# Nanobody mutations against an archaeal TATA-box-binding protein

Target, TATA-box-binding protein from a Thermoplasmatales archaeon: MILLFKVDQGKTFIKGIYILLEGHSMEDVVTENIIVEAKISDEFDLDAIAKELPDAKYNPDEFPGIEIRFPRASTIITKRGDFICSGAKDINEAKELLAKVVDILKEKGFKAKKKVKIGIKNLVISKDVKRWIDVKKLSLDLENVEYNPDKFPGAIYRGENGLIALIFDSGKIVCVGSADKKVLERFLKEVMEKIEGVG

Starting nanobody, numbered sequentially: QVQLQESGGGLVQSGGSLRLSCAASRNILSFLVMGWYRQAPGNQRELVASIFSTGTIYYVDSVKGRFTISRDIAENTVYLQMNSLNPEDTAVYYCKGYEFSRGRSADYWGKGTQVTVSS

The predicted pose of the binder on its target:
């Protein structure tokens, strides 16, 4: 990656180099969400648990579980015994929150398992390339790109192994399909290179 | 700006079917849970069906076996297939996305689509 520099001569040439280098930059990649799941029981009686946890959020008419909020993350337990965590910094923080929730449940007399398999189930990253993208042309030039604006406002780029990029004419690109951030980042770079190659 | 747009409502005879769609302007997997809600005149808005970003699905008892929530991640759309409709299903149906990230929660609601089931 070549750093940007200011030059007051040859600005058309320098502008061209700048635009090309920015198209391959991975700076300003945003992790939109990390969602972690584990099975911590065979089932939960949510009504009974809510009676013992008055500070937890529980309204079955509004929400399909008991929500226990932490400063940066939300944890949800479901009737089927799932623990779901959104907004944790990483898998290690999610493991810590799982342990806390299990301890809370055990203290109140409910069965829950702490020694469980836990993993990232959804990871979403995005980048704004801060320029217009001709998504219709992209879909015409690339056979792995679908664009149907009646159904979805962006183009859908289908990669290998279930990787998907959503490409918007505003310049936003969203990547999903792997729980591995490095895999998604490599895929984002591939997508940006393909966008630049359409021409 | 997150936008949710429902479509597929209308008038249908008792016993009929409708399919509702909710198109999102933001990746649906970034929501912790998405769901369908309904509000009949004079009633509070109530949950109908939910799908977590993980794929876990919940239905309220009154629609279980008749309604199916699904999604197409590639089309960024959540669906509600409603079968065996009866007049008690008449309501405005809303799509909702719930997010919790960076220490903050947010609810996003669509504008709703009317479903009317004639006897």
């Amino acid at each position: 990656m070549i750093l940007l520099f200011k030059v007051d001569q040859g600005k058309t040439f320098i502008k061209g180099i700048y635009i090309l280098l920015e198209g391959h930059s991975m700076e300003d990649v945003v992790t939109e969400n990390i969602i972690v799941e584990a099975k911590i029981s065979d089932e939960f009686d949510l009504d009974a648990i809510a009676k013992e946890l008055p500070d937890a959020k529980y309204n079955p008419d509004e929400f399909p579980g008991i929500e226990i909020r932490f400063p940066r993350a939300s944890t949800i337990i479901t009737k089927r015994g799932d623990f779901i965590c959104s907004g944790a910094k990483d898998i290690n923080e999610a493991k810590e929150l799982l342990a806390k929730v299990v301890d809370i449940l055990k203290e109140k007399g409910f069965k829950a398992k702490k020694k469980v398999k836990i993993g990232i189930k959804n990871l979403v990253i995005s980048k704004d390339v801060k320029r217009w993208i001709d998504v219709k042309k992209l879909s015409l030039d690339l056979e792995n790109v679908e664009y149907n604006p009646d159904k979805f406002p962006g183009a859908i780029y289908r990669g290998e192994n279930g990787l998907i990029a959503l490409i918007f004419d505003s310049g936003k690109i969203v990547c999903v399909g792997s729980a591995d951030k490095k895999v998604l980042e490599r895929f984002l770079k591939e997508v940006m290179e393909k966008i630049e190659g359409v021409g | 700006q997150v936008q949710l747009q429902e479509s597929g409502g209308g008038l249908v005879q008792s016993g009929g079917s409708l399919r509702l769609s909710c198109a999102a302007s933001r990746n649906i997997l970034s929501f912790l849970v998405m769901g369908w809600y309904r509000q009949a005149p004079g009633n509070q808005r109530e949950l109908v069906a939910s799908i977590f970003s993980t794929g876990t699905i919940y239905y309220v008892d009154s629609v279980k076996g008749r309604f199916t929530i699904s999604r197409d991640i590639a089309e960024n759309t959540v669906y509600l297939q409603m079968n065996s409709l009866n007049p008690e299903d008449t309501a405005v149906y809303y799509c909702k996305g719930y997010e919790f990230s960076r220490g903050r929660s947010a609810d996003y609601w669509g504008k709703g689509t009317q479903v009317t089931v004639s006897s």

All structures and effects here are computed, not measured, and come from comparing predicted interfaces.

## T54V/F100Y

Q: The nanobody's T54 (CDR2) hydrogen-bonds to target E37 and touches K121. Its F100 (CDR3) packs against target R69, A73 and S74, with a backbone bond to S86. How does T54V/F100Y fare?

A: It ranks far worse than the start, which remains the working design. No reliable pose emerges. Valine lacks threonine's hydrogen-bonding hydroxyl, a possible cause.

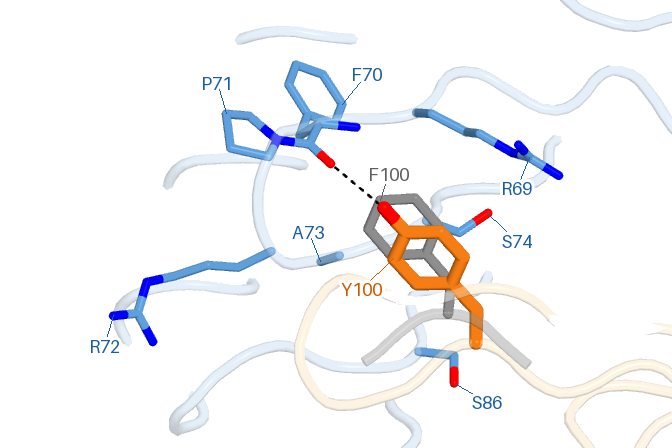
F100Y near target R69, A73 and S74, with the old side chain gray, the new orange and target residues blue. These views use one predicted model apiece and draw its polar contacts as dashes; the text counts only contacts that most of the models share.

## N27Q/F100H

Q: N27 (CDR1) touches target L166, while F100 lies against target R69. What does N27Q/F100H do?

A: The pair is predicted to be strongly deleterious and is dropped. The model cannot place this mutant confidently, so contacts offer no explanation.

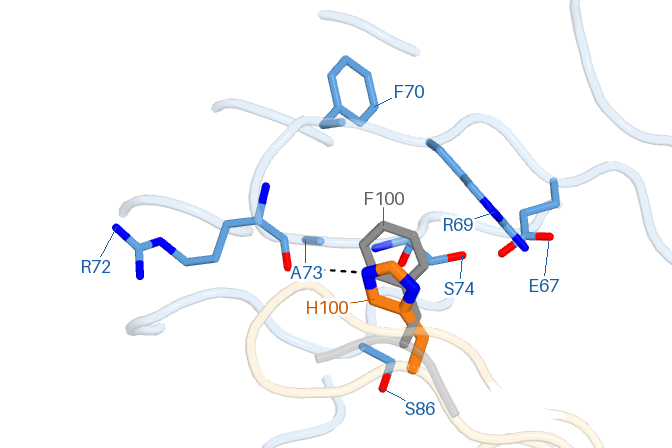
F100H near target R69, A73 and S74.

## V33I/Y98R

Q: V33 (CDR1) and Y98 (CDR3) both touch target F63, and Y98 hydrogen-bonds to target E67 and R69. What follows from V33I/Y98R?

A: The mutant underperforms in silico and is set aside. I33 additionally reaches target P64. R98 forms a salt bridge with target E67 but sits near target R69, where repulsion may outweigh the gain.

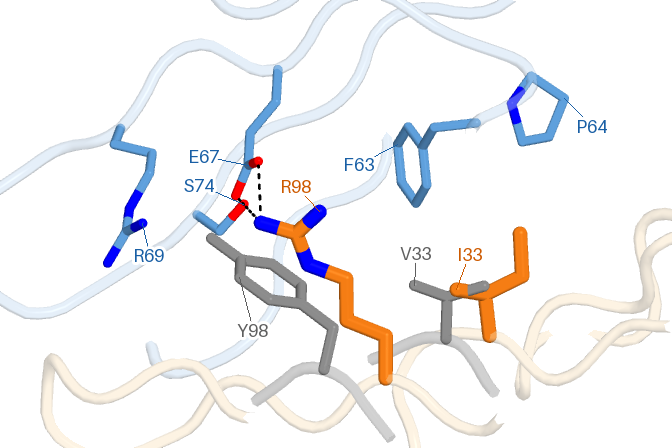
V33I/Y98R with target F63, P64, E67 and R69.

## Y58D

Q: Y58 (CDR2) rests on target P64. What is the effect of Y58D?

A: It is predicted to stabilize the complex and becomes the working design. D58 trades the proline contact for a salt bridge with target K79. A small polar residue probably suits this lysine's surroundings better than a bulky ring.

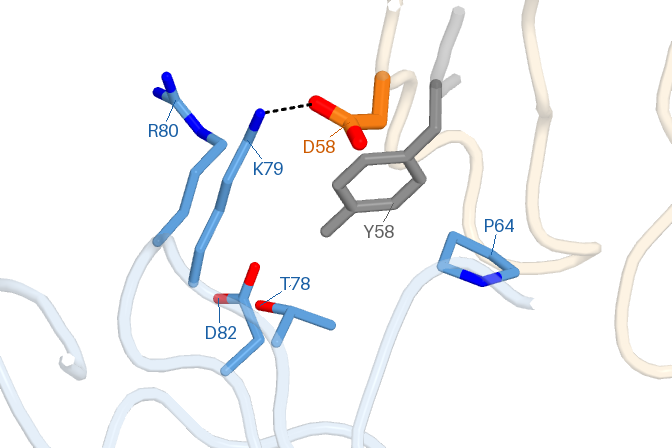
Y58D with target P64 and K79.

## Y59I/F100Y/G103I

Q: Y59 (CDR2) grazes target K79, F100 packs against target R69, and G103 (CDR3) shares a backbone hydrogen bond with target R72. How does Y59I/F100Y/G103I compare?

A: It is predicted to be neutral and is not adopted. I103 loses the backbone bond, while Y100 keeps phenylalanine's contacts and adds a hydrogen bond to the backbone of target F70. Tyrosine seems tolerated, making T54V the likelier problem earlier.

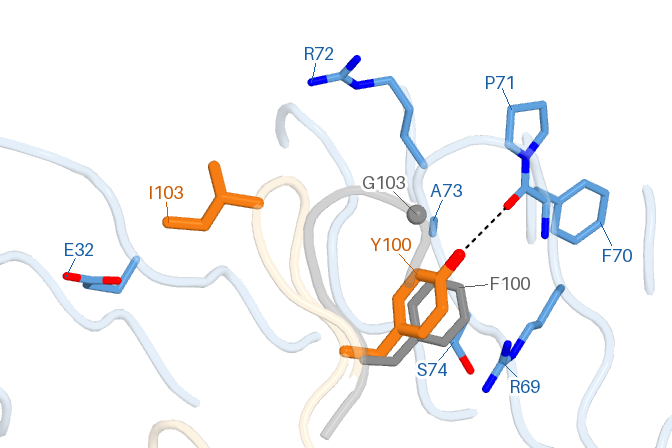
F100Y/G103I with target E32, R69, F70 and R72.

## N27Y/S105K

Q: N27 touches target L166, and S105 (CDR3) hydrogen-bonds to target R69. Where does N27Y/S105K rank?

A: It ranks better, and both mutations join the working design. Y27 spreads across target V124, L166 and V176, while K105 packs against target R69 despite their like charges. Covering the hydrophobic patch plausibly helps, though neither mutation is tested alone.

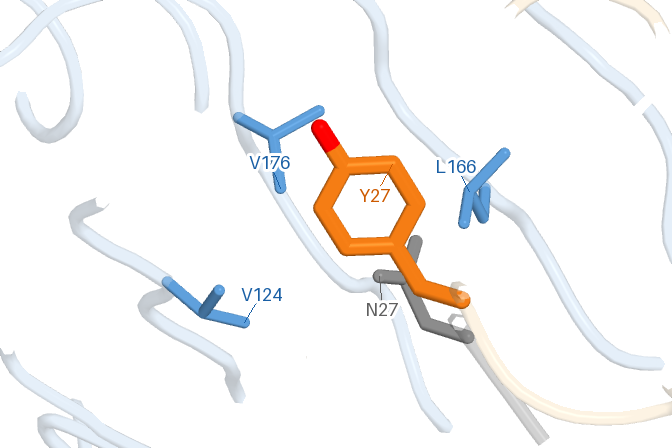
N27Y with target V124, L166 and V176.

## F31I

Q: F31 (CDR1) only brushes target I35. What happens with F31I?

A: This mutation is expected to hurt and is not kept. I31 is equally peripheral, but Y27 loses target V176, and L29 and S53 lose contacts with target N122. Despite some new packing nearby, this suggests an unfavorable shift of the loop.

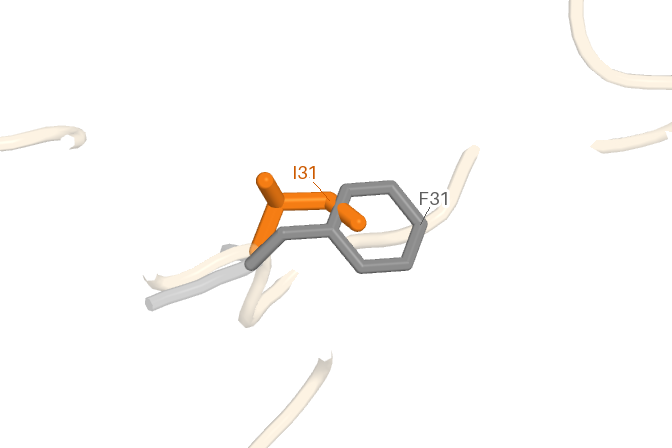
F31I, with no target residue close enough to draw.

## F31M/F100L

Q: F31 skims target I35, and F100 covers target R69, A73 and S74. How does F31M/F100L perform?

A: It underperforms badly in silico and is discarded. M31 makes no consistent contact, L100 loses target R69 and A73, and S53 no longer bonds to target N122. Leucine may be a poor substitute for a flat ring against arginine, though F31M could also contribute.

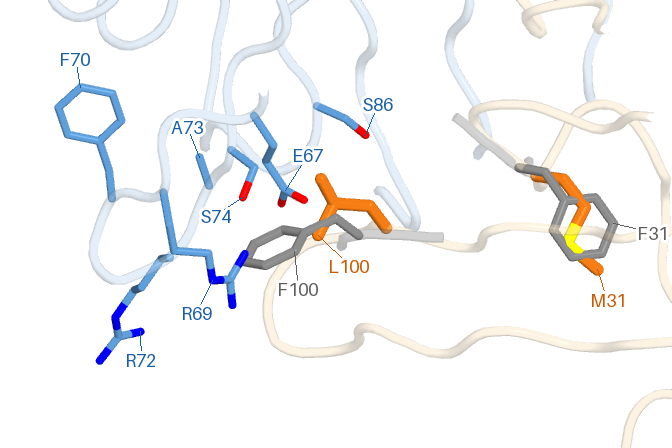
F31M/F100L with target R69, A73, S74 and S86.

## F52S/K105E

Q: F52 (CDR2) sits among target P64, I76, T78 and I84, and K105 lies beside target R69. What does F52S/K105E bring?

A: The mutant ranks far worse, leaving the working design unchanged. Its pose is uncertain. Glutamate should complement arginine, so stripping the ring from a largely hydrophobic site is the more plausible cause.

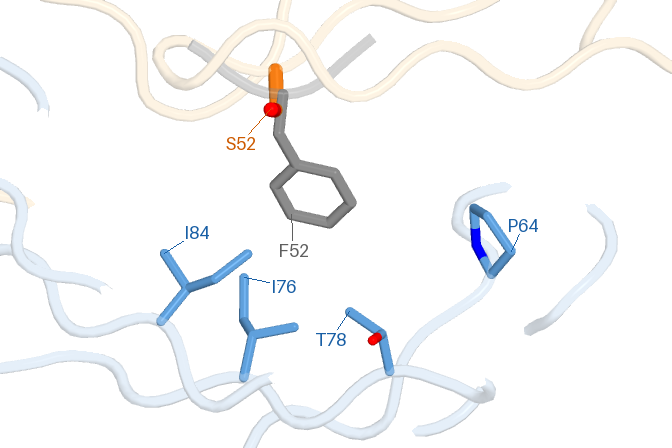
F52S with target P64, I76, T78 and I84.

## Y27N/S30M/F31I

Q: In CDR1, Y27 covers target V124, L166 and V176, the backbone of S30 bonded to target N33 in the starting design, and F31 grazes target I35. What about Y27N/S30M/F31I?

A: The combination outperforms the working design in silico and replaces it. N27 touches only target L166 and I31 has no steady contact, but M30 packs on target V124 and V174. Methionine may take over the hydrophobic patch from tyrosine. F31I ranked worse alone, so its effect is either context-dependent or outweighed.

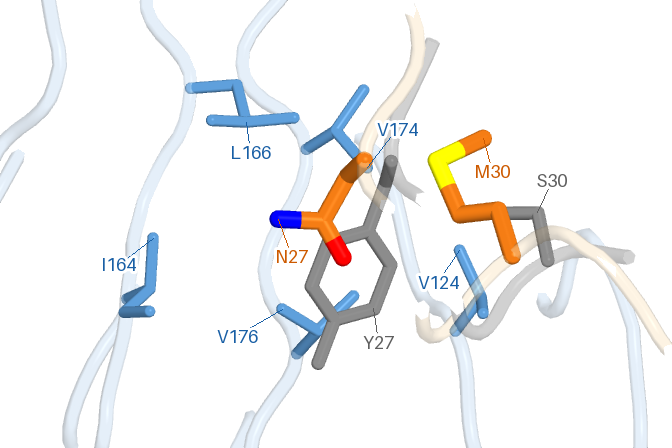
Y27N/S30M with target V124, L166, V174 and V176.

## M30F/V33L/D58Y

Q: M30 contacts target V124 and V174, V33 touches target F63, and D58 pairs with target K79. How does M30F/V33L/D58Y fare?

A: It is predicted to destabilize the complex greatly and is rejected. F30 keeps methionine's partners, L33 adds target P64, and Y58 swaps the salt bridge for that same proline. Reversing the favorable Y58D probably costs something, and the extra bulk may crowd the interface.

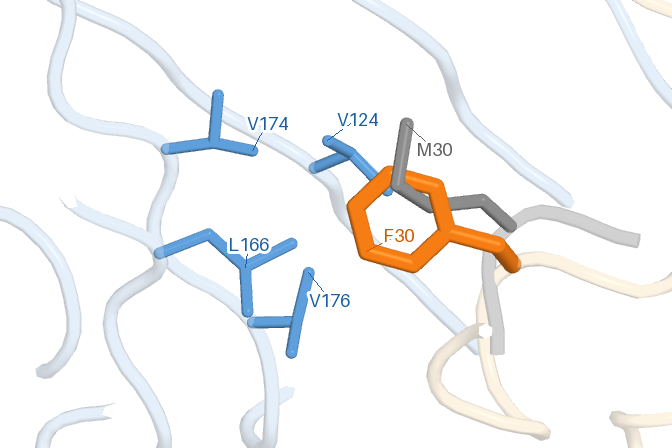
M30F with target V124 and V174.

## D58S

Q: D58 forms a salt bridge with target K79. What does D58S change?

A: The mutant ranks about the same, so D58 stays. S58 loses the bridge and only skims target P64. The earlier gain from Y58D may therefore owe more to removing tyrosine than to adding charge.

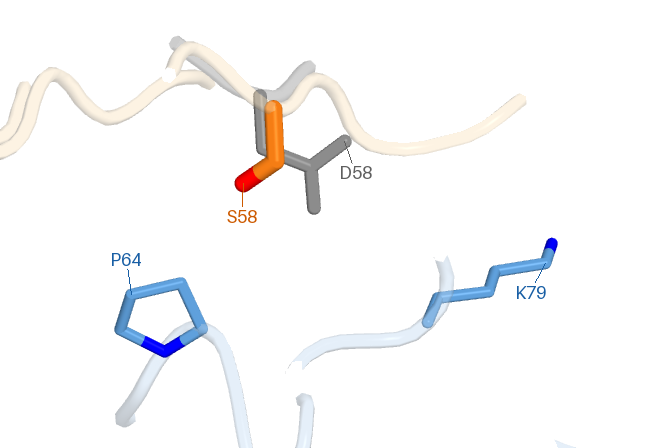
D58S with target P64 and K79.

## Y59V/G103N

Q: The backbone of Y59 now hydrogen-bonds to target K79, and that of G103 to target R72. What is the result of Y59V/G103N?

A: The pair is predicted to be beneficial and enters the working design. Both bonds disappear, but the nanobody's D61 gains a salt bridge with target K79, L47 reaches target F63, and K105 no longer crowds the like-charged target R69. The benefit seems indirect.

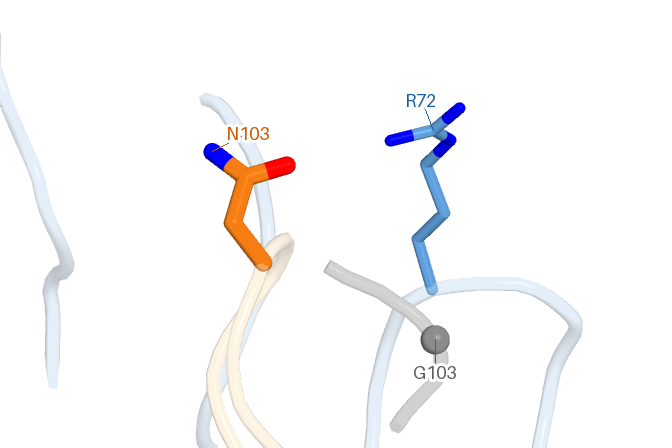
G103N near target R72, with the old binder overlaid on the new pose.

## S50R/T56A/N103D

Q: In CDR2, S50 touches target P64 and T56 hydrogen-bonds to target E37, while N103 has no steady partner. How does S50R/T56A/N103D rank?

A: Far worse, and it is not carried forward. No dependable pose is found. Arginine may be too large beside the proline, and alanine cannot supply threonine's hydroxyl.

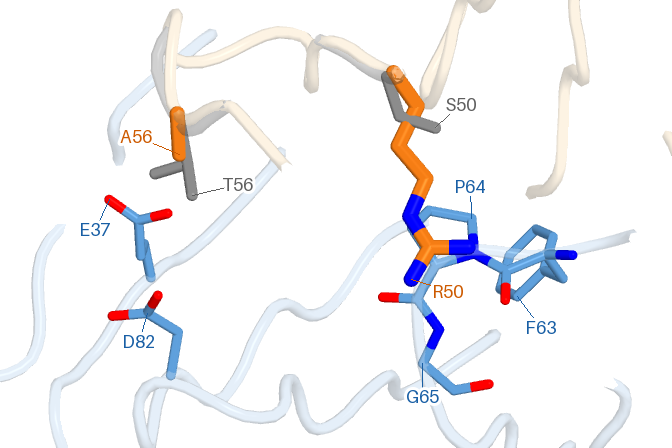
S50R/T56A near target E37, F63 and P64, overlaid on the earlier design's pose.

## R26L/M30V/S50L

Q: R26 (CDR1) brushes target F152, M30 packs on target V124 and V174, and S50 meets target P64. What comes of R26L/M30V/S50L?

A: These mutations are expected to hurt severely and are dropped. Without a trustworthy pose, causes are tentative: valine may fall short of the patch, or leucine may overfill position 50.

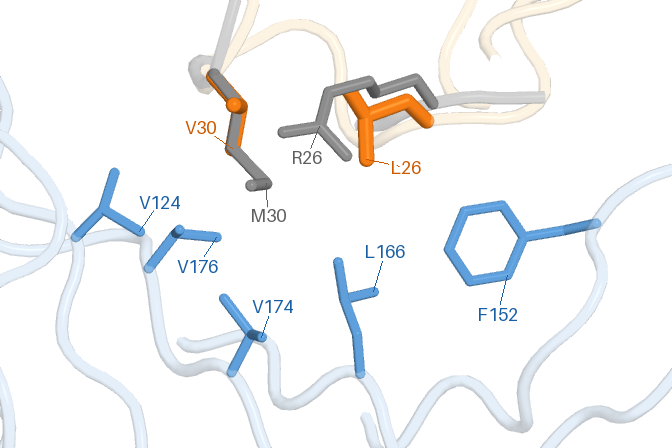
R26L/M30V near target V124, F152 and V174, overlaid on the earlier design's pose.

## What the target favors

The best design carries S30M/F31I/Y58D/Y59V/G103N/S105K. It ranks far better than the start and has a confidently predicted interface.

Final sequence: QVQLQESGGGLVQSGGSLRLSCAASRNILMILVMGWYRQAPGNQRELVASIFSTGTIDVVDSVKGRFTISRDIAENTVYLQMNSLNPEDTAVYYCKGYEFSRNRKADYWGKGTQVTVSS

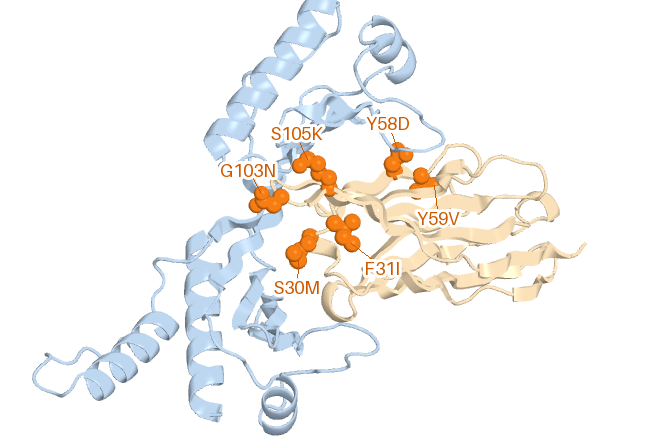
The final complex, with the target pale blue, the binder pale orange and side chains that differ from the start as orange spheres.

The predictions favor hydrophobic cover for the target's V124, L166, V174 and V176 patch, from the nanobody's L29 together with M30 or Y27. They retain L32 against target I35, I76 and S86, and aromatic rings at three sites: F52 against target P64, I76 and I84, Y98 at target F63, E67 and R69, and phenylalanine or tyrosine at 100 against target R69.

Polar contacts complete the modelled interface. The nanobody's T54 and T56 bond to target E37, S53 to target N122, and framework Y37 and L47 to the backbone of target E62 and D61. Position 58, near target K79, favors a small polar residue, with charge optional.

The predictions discourage tyrosine at 58. More tentatively, since these mutations came in groups, they argue against larger residues at 33 or 50, arginine at 98, removing the ring at 52 or 100, and losing the hydroxyls facing target E37.